Interviewer: This site on a flavodoxin domain-containing protein from Tetragenococcus halophilus mixes an exposed strand edge, small greasy patches and charges of both signs. How does a binder satisfy them together?

The target is: MNILIIYTSKHGFTQECADYLATNIPHKTVVVDLDITYETSFDEYDWIIIGSPIYMGDTRKKVRTYCQENLAELLQQKVALFISCAISTQVDEYFKKGFPPQLYKNAKVSLNFGGELRRNQLNLYERKLTDMVLKKQAEPQGLLYENMEQLIELIGS

The starting minibinder, of 87 residues, is: MRRLTLAEAFDDFLSELRRLANYALAFARNPNPSSSDLADAGRVGRYEYDKNAPPPSPEDRRRFRRFARRRRRRILRDFRRDARRAR

A model of the two together, with the target as the first chain:
């Protein structure tokens, strides 16, 4: 089984998620940093995993553009989507907004792998929401290993 | 070209160093011959995890050191530019 992981990352967190998956999936895995290079051949892969951080309330434009440009081929493949986001209550809206609707609908799974709270990356609404959560002593989460293991198990052996 | 505050420029600098450190970890953990793609200048960002591949050769290690040196220079150059232009 051959696995492709495509990601963008600004601060390295999403990169760490991609590397965790690649290290722990028991199959040959190719990792592509979409901020540096570009992958357009999908036929040799049994699974395609696509991930982005949430920055200013959105997935990064490079991943949105990539998914749209390759939509027809991606719809023919087993696709898993992930985001890295510290704000768990917004996850569903981020997926709906952050990926082409047909791809999100067709994906086998869409998972948040967690995030680092970085206030300067939040829009005004997200800052207000986060400030309220911290006052109630709810903690934003780091890496959500259970969710990454869920994807690893779904891919299987 | 957006102007950054000094704090934003420094945060970008640290983030780029973290990303480079993550590539160094990926190279160290990846015994696959395709790790030479990480070592090649200008091609960093596509690599293969294959637990059955041999460890990096001495030439792969030299290529990675060259890449890392070039990337550190770029990161520092970008920070100096952004700090000079800071709001």
């Amino acid at each position: 089984m051959n696995i492709l992981i495509i990601y963008t990352s600004k601060h390295g967190f999403t990169q760490e998620c991609a590397d965790y998956l690649a290290t722990n999936i028991p199959h040959k895995t190719v990792v592509v940093d979409l901020d540096i290079t570009y992958e357009t051949s999908f036929d040799e892969y049994d699974w395609i995993i696509i991930g982005s951080p949430i920055y200013m309330g959105d997935t990064r434009k490079k991943v949105r553009t990539y998914c749209q440009e390759n939509l027809a081929e991606l719809l023919q493949q087993k696709v898993a989507l992930f985001i890295s986001c510290a704000i768990s209550t917004q996850v569903d809206e981020y997926f709906k907004k952050g990926f082409p609707p047909q791809l999100y609908k067709n994906a086998k799974v869409s998972l948040n792998f967690g995030g680092e709270l970085r206030r300067n990356q939040l829009n005004l609404y997200e800052r207000k929401l986060t400030d309220m959560v911290l006052k109630k002593q709810a903690e934003p989460q780091g890496l959500l290993y259970e969710n990454m293991e869920q994807l690893i198990e779904l891919i299987g052996s | 070209m957006r102007r950054l505050t000094l704090a934003e420029a420094f945060d970008d600098f640290l983030s780029e160093l973290r990303r480079l450190a993550n590539y160094a970890l990926a190279f160290a953990r990846n015994p696959n011959p395709s790790s030479s793609d990480l070592a090649d200048a200008g091609r960093v960002g596509r690599y293969e995890y294959d637990k059955n591949a041999p460890p990096p050769s001495p030439e792969d290690r030299r290529r990675f050191r060259r890449f890392a040196r070039r990337r550190r220079r770029r990161i520092l150059r970008d920070f100096r530019r952004d700090a000079r232009r800071a709001r």

Designer: It begins with its first helix against the target's loops and helix, and a short strand paired with the target's edge. All structures and binding effects here are computed predictions, not measurements. Each round is compared with the reference, the best design so far.

Interviewer: Is glycine in place of Ser15, in the binder's first helix, favourable for binding?

Designer: Yes, it is predicted to be favourable. Serine packs against and hydrogen-bonds to the target's His11, while glycine only grazes His11 and Lys10. The binder's Asp11, however, gains hydrogen bonds to the target's His11 and Asn120, so removing the side chain may let this region settle better. Gly15 joins the reference.

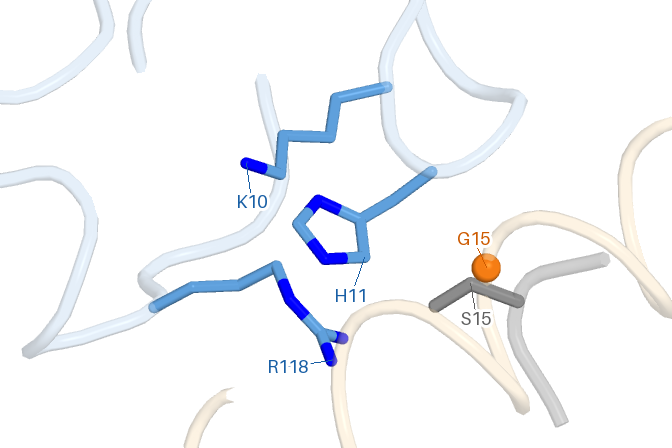
Glycine in place of Ser15, with the old side chain gray, the new residue orange and the target's Lys10, His11 and Arg118 blue. Here and below, any dashes link polar atoms that lie close in one sampled model; the description keeps to bonds found in a majority of the models.

Interviewer: Is binding gained or reduced with valine in place of Arg46, on the binder's strand?

Designer: Reduced, in the prediction. Arginine lies across the target's Val30 and Val32, forms a salt bridge with Glu39 and hydrogen-bonds to Tyr45. Valine suits a strand but keeps only the Val32 contact, probably lacking both the reach and the polar tip.

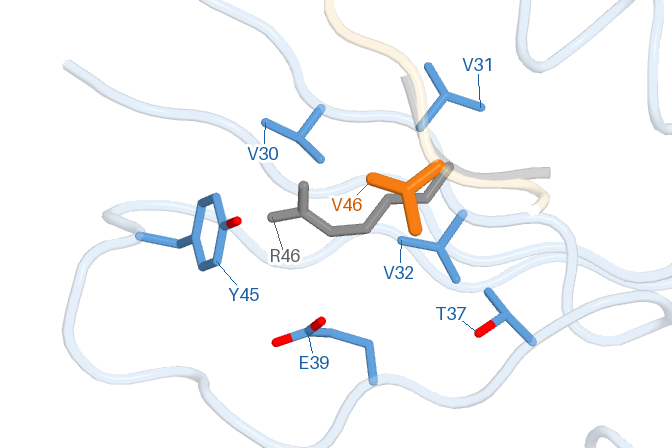
Valine in place of Arg46, with the target's Val30, Val32, Glu39 and Tyr45.

Interviewer: What happens to affinity with glutamate in place of the neighbouring Tyr47?

Designer: Predicted affinity falls sharply. Tyrosine rests on the target's Val31, pairs backbones with it and hydrogen-bonds to Asp19. The variant has no reliable bound arrangement, plausibly because it brings a negative charge near that aspartate.

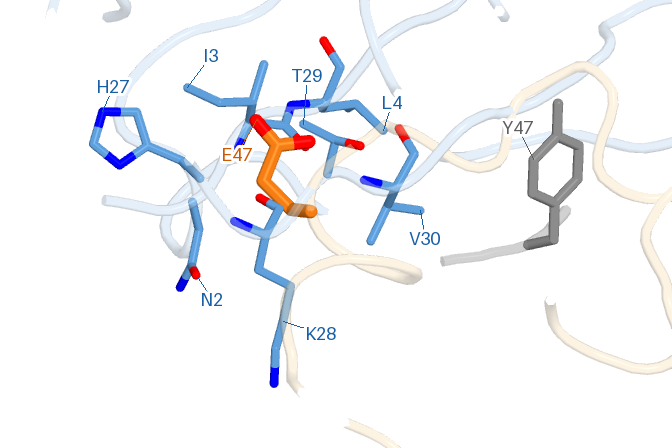
Glutamate in place of Tyr47, overlaid on the earlier pose, with the target's His27, Lys28, Thr29 and Val30.

Interviewer: How is recognition affected by leucines in place of Asp11, in the first helix, and Glu48, on the strand?

Designer: Predicted recognition suffers badly, and the binder's placement becomes uncertain. Asp11 forms a salt bridge with the target's Arg118, and Glu48 with its Lys28. Leucine can make neither, but the paired changes leave each one's share unknown.

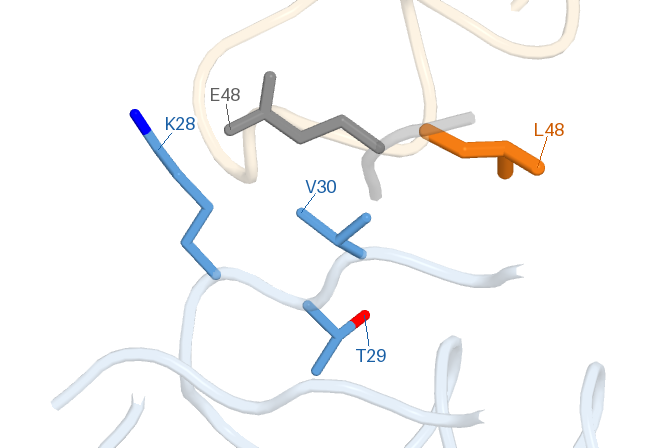
Leucine in place of Glu48, overlaid on the earlier pose, with the target's Lys28, Thr29 and Val30.

Interviewer: What affinity change is expected from phenylalanine in place of Gly45, just before the binder's strand?

Designer: None to speak of. Glycine's backbone hydrogen bond with the target's Asp33 disappears, and the ring only brushes Ile36. New hydrogen bonds from the first helix to the target's His11 and Glu16 may offset the losses. The reference keeps glycine.

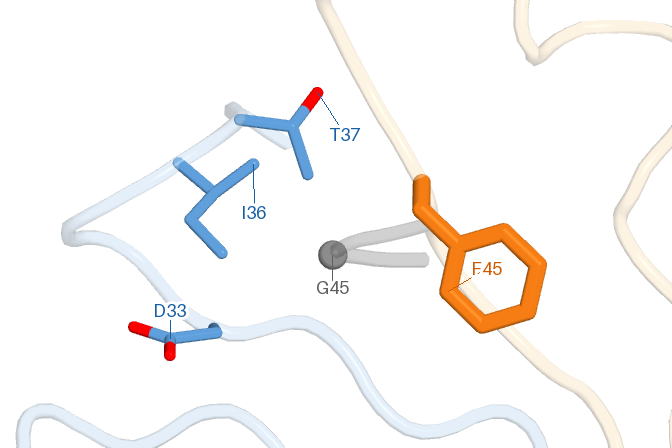
Phenylalanine in place of Gly45, with the target's Asp33, Ile36 and Thr37.

Interviewer: Is aspartate in place of Gly45, with arginine in place of Lys51 in the loop after the strand, favourable?

Designer: No, the pair is predicted to be unfavourable. Asp45 trades the backbone bond for packing on the target's Ile36, while Arg51 gains a hydrogen bond to the backbone of its Thr23. Phenylalanine loses the same bond without penalty, so repulsion from the target's Asp33 is a likelier suspect, though neither change is isolated.

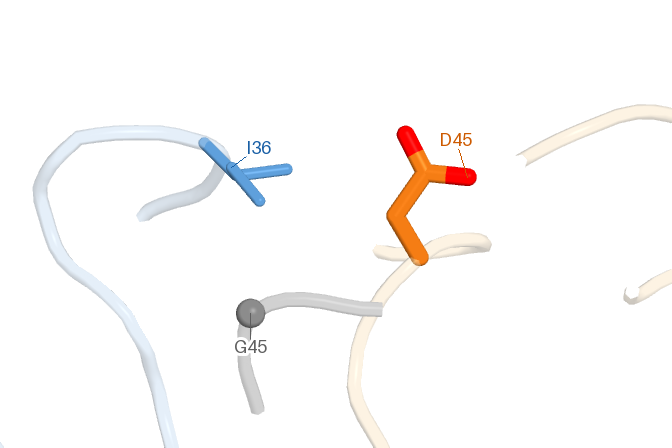
Aspartate in place of Gly45, with the old binder overlaid on the new pose, beside the target's Ile36.

Interviewer: Does glutamine in place of Arg46 gain or reduce binding?

Designer: Modelled binding is reduced. Glutamine still covers the target's Val30 and Val32 but loses the links to Glu39 and Tyr45. Valine loses those too, suggesting that packing is insufficient without arginine's charged tip.

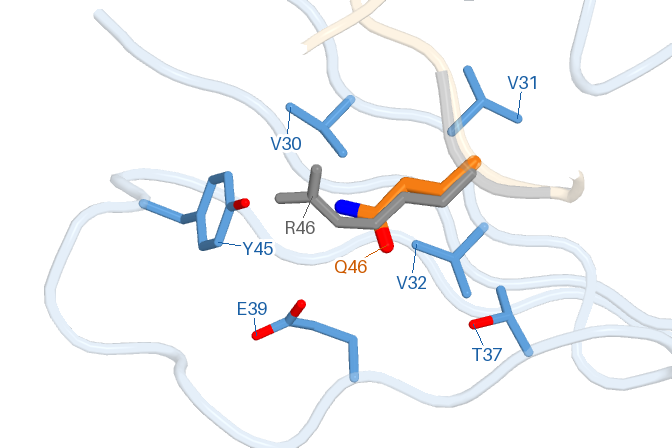
Glutamine in place of Arg46, with the target's Val30, Val32, Glu39 and Tyr45.

Interviewer: What happens to affinity with valine in place of Arg71, in the binder's third helix?

Designer: It is predicted to fall steeply. Arginine leans on the target's Ile36, whereas valine makes no lasting contact. Length may matter, but that lost packing and small losses elsewhere hardly explain so large a drop.

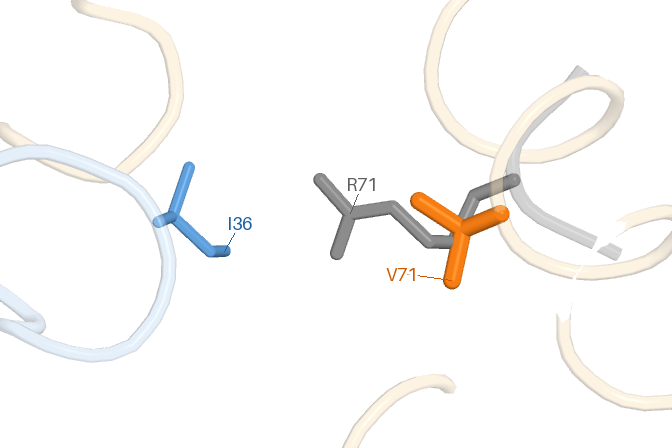
Valine in place of Arg71, with the target's Ile36.

Interviewer: How does arginine in place of Tyr49, on the binder's strand, affect recognition?

Designer: Recognition suffers in the model. Tyrosine covers the target's Ala22 and Val31 and pairs backbones with Thr29. Arginine keeps the Ala22 and Thr29 contacts and adds a salt bridge to Asp19, but leaves Val31. Covering that nonpolar patch seems worth more than the added charge pair.

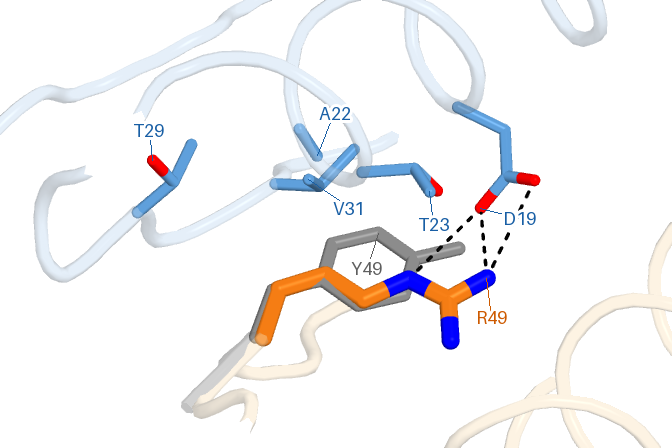
Arginine in place of Tyr49, with the target's Asp19, Ala22, Thr29 and Val31.

Interviewer: What is the expected affinity change for glutamate in place of Asp12, in the first helix?

Designer: A decrease. Both acids form a salt bridge with the target's Lys10, although the binder's Arg19 loses its packing on the target's Gln15. The longer, more flexible chain may fit less well, but the contacts give no clear cause.

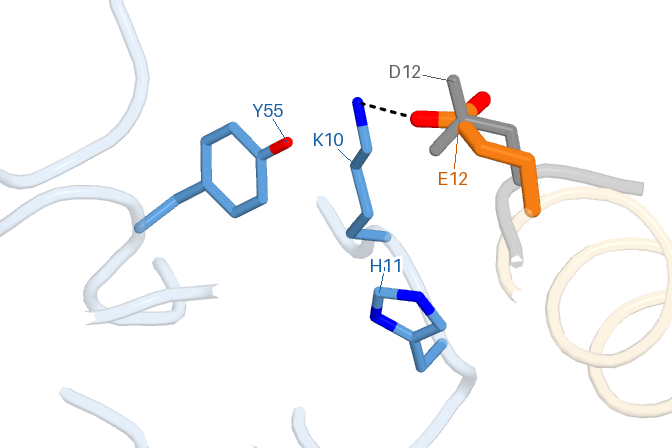
Glutamate in place of Asp12, with the target's Lys10, His11 and Tyr55.

Interviewer: Is alanine in place of Tyr49 a favourable change?

Designer: No, it is predicted to be strongly unfavourable, with no dependable docking position. A methyl group presumably cannot span the target's Ala22 and Val31 as the ring does.

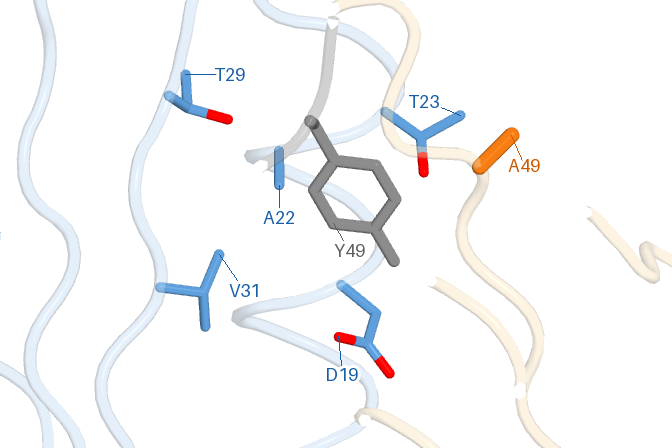
Alanine in place of Tyr49, overlaid on the earlier pose, with the target's Ala22, Thr29 and Val31.

Interviewer: Is binding gained or reduced with alanine in place of Pro31, in a binder loop, and arginine in place of Tyr47?

Designer: Gained, by a large predicted margin. Arg47 keeps tyrosine's contacts with the target's Val31, replaces the hydrogen bond to Asp19 with a salt bridge, and both packs against and hydrogen-bonds to Tyr7. The binder's Tyr49 also picks up the target's Asp19, though Glu48 loses its salt bridge.

Position 31 has no stable target contact before or after. Arginine is thus the more visible explanation, but an effect of alanine on the loop cannot be excluded. Both changes enter the reference.

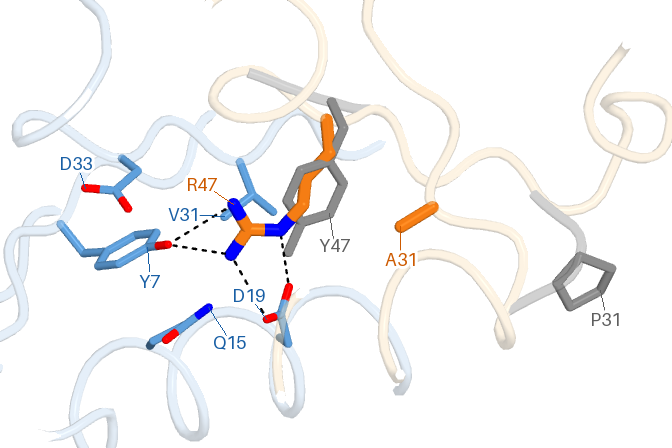
Arginine in place of Tyr47, accompanied by alanine in place of Pro31, with the target's Tyr7, Asp19 and Val31.

Interviewer: What happens to affinity with valine in place of Tyr49?

Designer: Computed affinity falls. The ring now touches the target's Asp19, Ala22, Thr23 and Val31, and valine retains only Ala22 and the backbone pairing with Thr29. Being hydrophobic is apparently not enough without tyrosine's breadth.

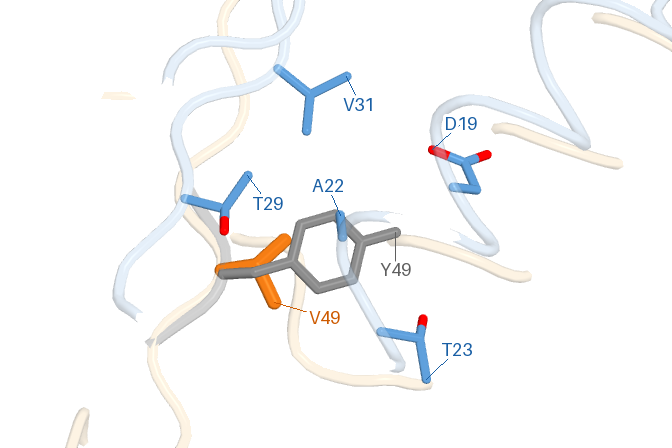
Valine in place of Tyr49, with the target's Asp19, Ala22, Thr23, Thr29 and Val31.

Interviewer: And how does recognition respond to isoleucine in place of Arg47?

Designer: It suffers greatly in the prediction. The backbone pairing with the target's Val31 survives, but the side-chain contacts with Tyr7, Asp19 and Val31 all vanish. With tyrosine and glutamate also considered, this position seems to need a long side chain that donates hydrogen bonds, preferably a positive one.

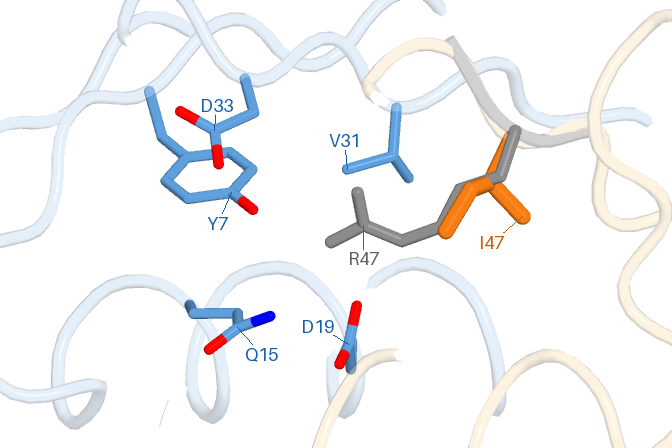
Isoleucine in place of Arg47, with the target's Tyr7, Asp19 and Val31.

Interviewer: What affinity change is expected from tryptophan in place of Asp11 together with histidine in place of Tyr49?

Designer: A large decrease, with no convincing model of the complex. Tryptophan cannot keep the salt bridge to the target's Arg118, and histidine offers a smaller, more polar ring to its Ala22 and Val31. Either or both could be responsible.

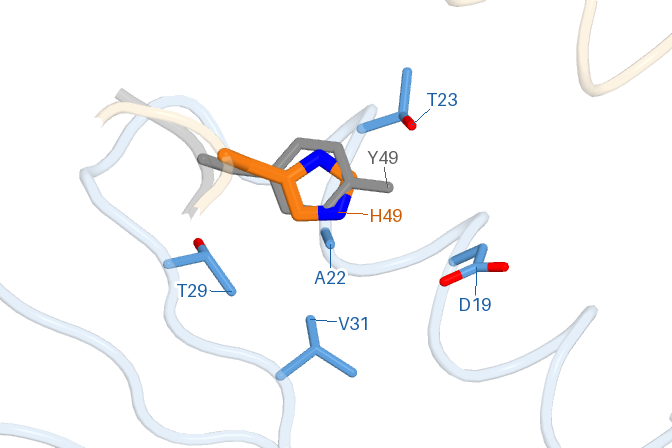
Histidine in place of Tyr49, with the target's Asp19, Ala22, Thr23, Thr29 and Val31.

Interviewer: Is lysine in place of Asn22, in the first helix, favourable?

Designer: No, the prediction is strongly unfavourable. Asparagine hydrogen-bonds to the backbone of the target's Gly12 and sits against Gln15. Lysine gives these up for packing on Gly12 and a salt bridge with Glu16, while the binder's Arg18 and Arg19 lose packing. The short amide probably fits where a longer chain disturbs its neighbours.

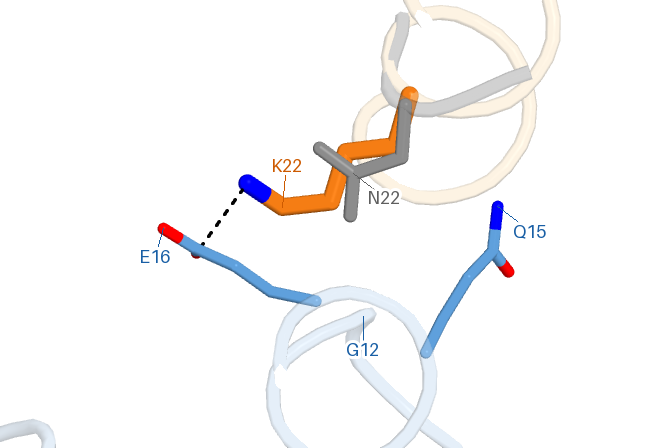
Lysine in place of Asn22, with the target's Gly12, Gln15 and Glu16.

Interviewer: Is binding gained or reduced with serine in place of Arg18, in the first helix, and tyrosine in place of Phe67, in the third?

Designer: Predicted binding is greatly reduced. Ser18 hydrogen-bonds to the backbone of the target's His11 but abandons arginine's packing on Gly12 and Phe13. Tyr67 scarcely reaches the target's Ile36, which Phe67 packs against, and the binder's Arg71 leaves it too. Lost packing at either spot could account for the drop.

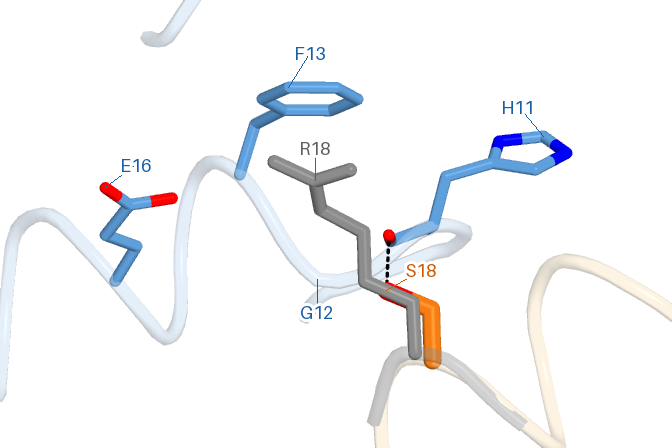
Serine in place of Arg18, with the target's His11, Gly12, Phe13 and Glu16.

Interviewer: What happens to affinity with tyrosine in place of Asp11?

Designer: Predicted affinity holds steady. The salt bridge with the target's Arg118 goes, but the ring lies against His11, Arg118 and Gln121 and hydrogen-bonds to Glu116, apparently a fair exchange. So this acid is replaceable, and its loss alone need not explain the paired changes involving leucine or tryptophan. The reference keeps aspartate.

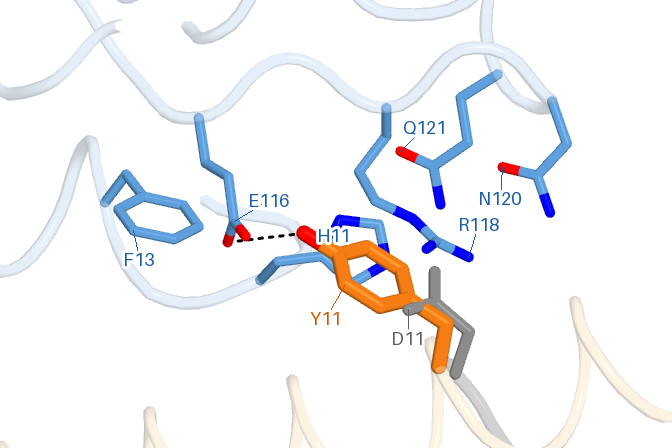
Tyrosine in place of Asp11, with the target's His11, Glu116, Arg118 and Gln121.

Interviewer: Which design comes out best overall?

Designer: The one with glycine in place of Ser15, alanine in place of Pro31 and arginine in place of Tyr47. It is predicted to bind far better than the start, with a confidently modelled interface.

Its sequence is: MRRLTLAEAFDDFLGELRRLANYALAFARNANPSSSDLADAGRVGRREYDKNAPPPSPEDRRRFRRFARRRRRRILRDFRRDARRAR

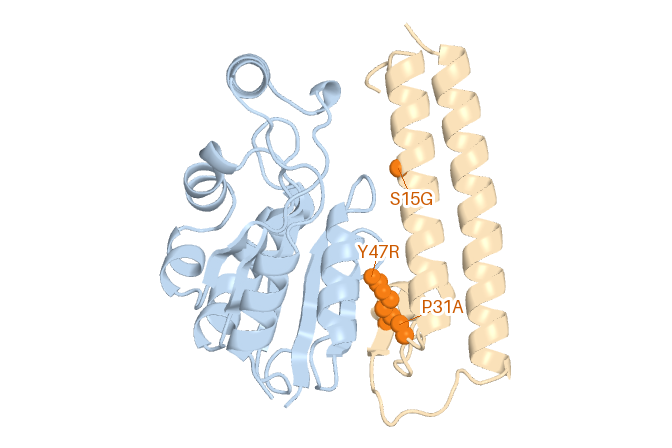
The whole final complex, with the target pale blue, the binder pale orange and the side chains that differ from the start as orange spheres.

Interviewer: What does this target want from a binder?

Designer: The predictions favour a paired strand with long side chains that combine packing and polar contacts. Arg46 serves the target's Val30, Val32 and Glu39, Arg47 its Tyr7 and Asp19, and the broad ring of Tyr49 its Ala22 and Val31.

In the binder's first helix, they favour glycine at 15, the short acid at 12 and the small amide at 22, while 11 accepts aspartate or tyrosine. Arg19 and Tyr23 engage the target's Asp33, though neither is varied. Arg71 is worth keeping against the target's Ile36, as are Arg18 and Phe67, on the weaker evidence of a joint change.

They disfavour an acid at binder position 47, short side chains at 46, 47, 49 or 71, and new salt bridges that cost an existing close fit, as with lysine at 22 or arginine at 49.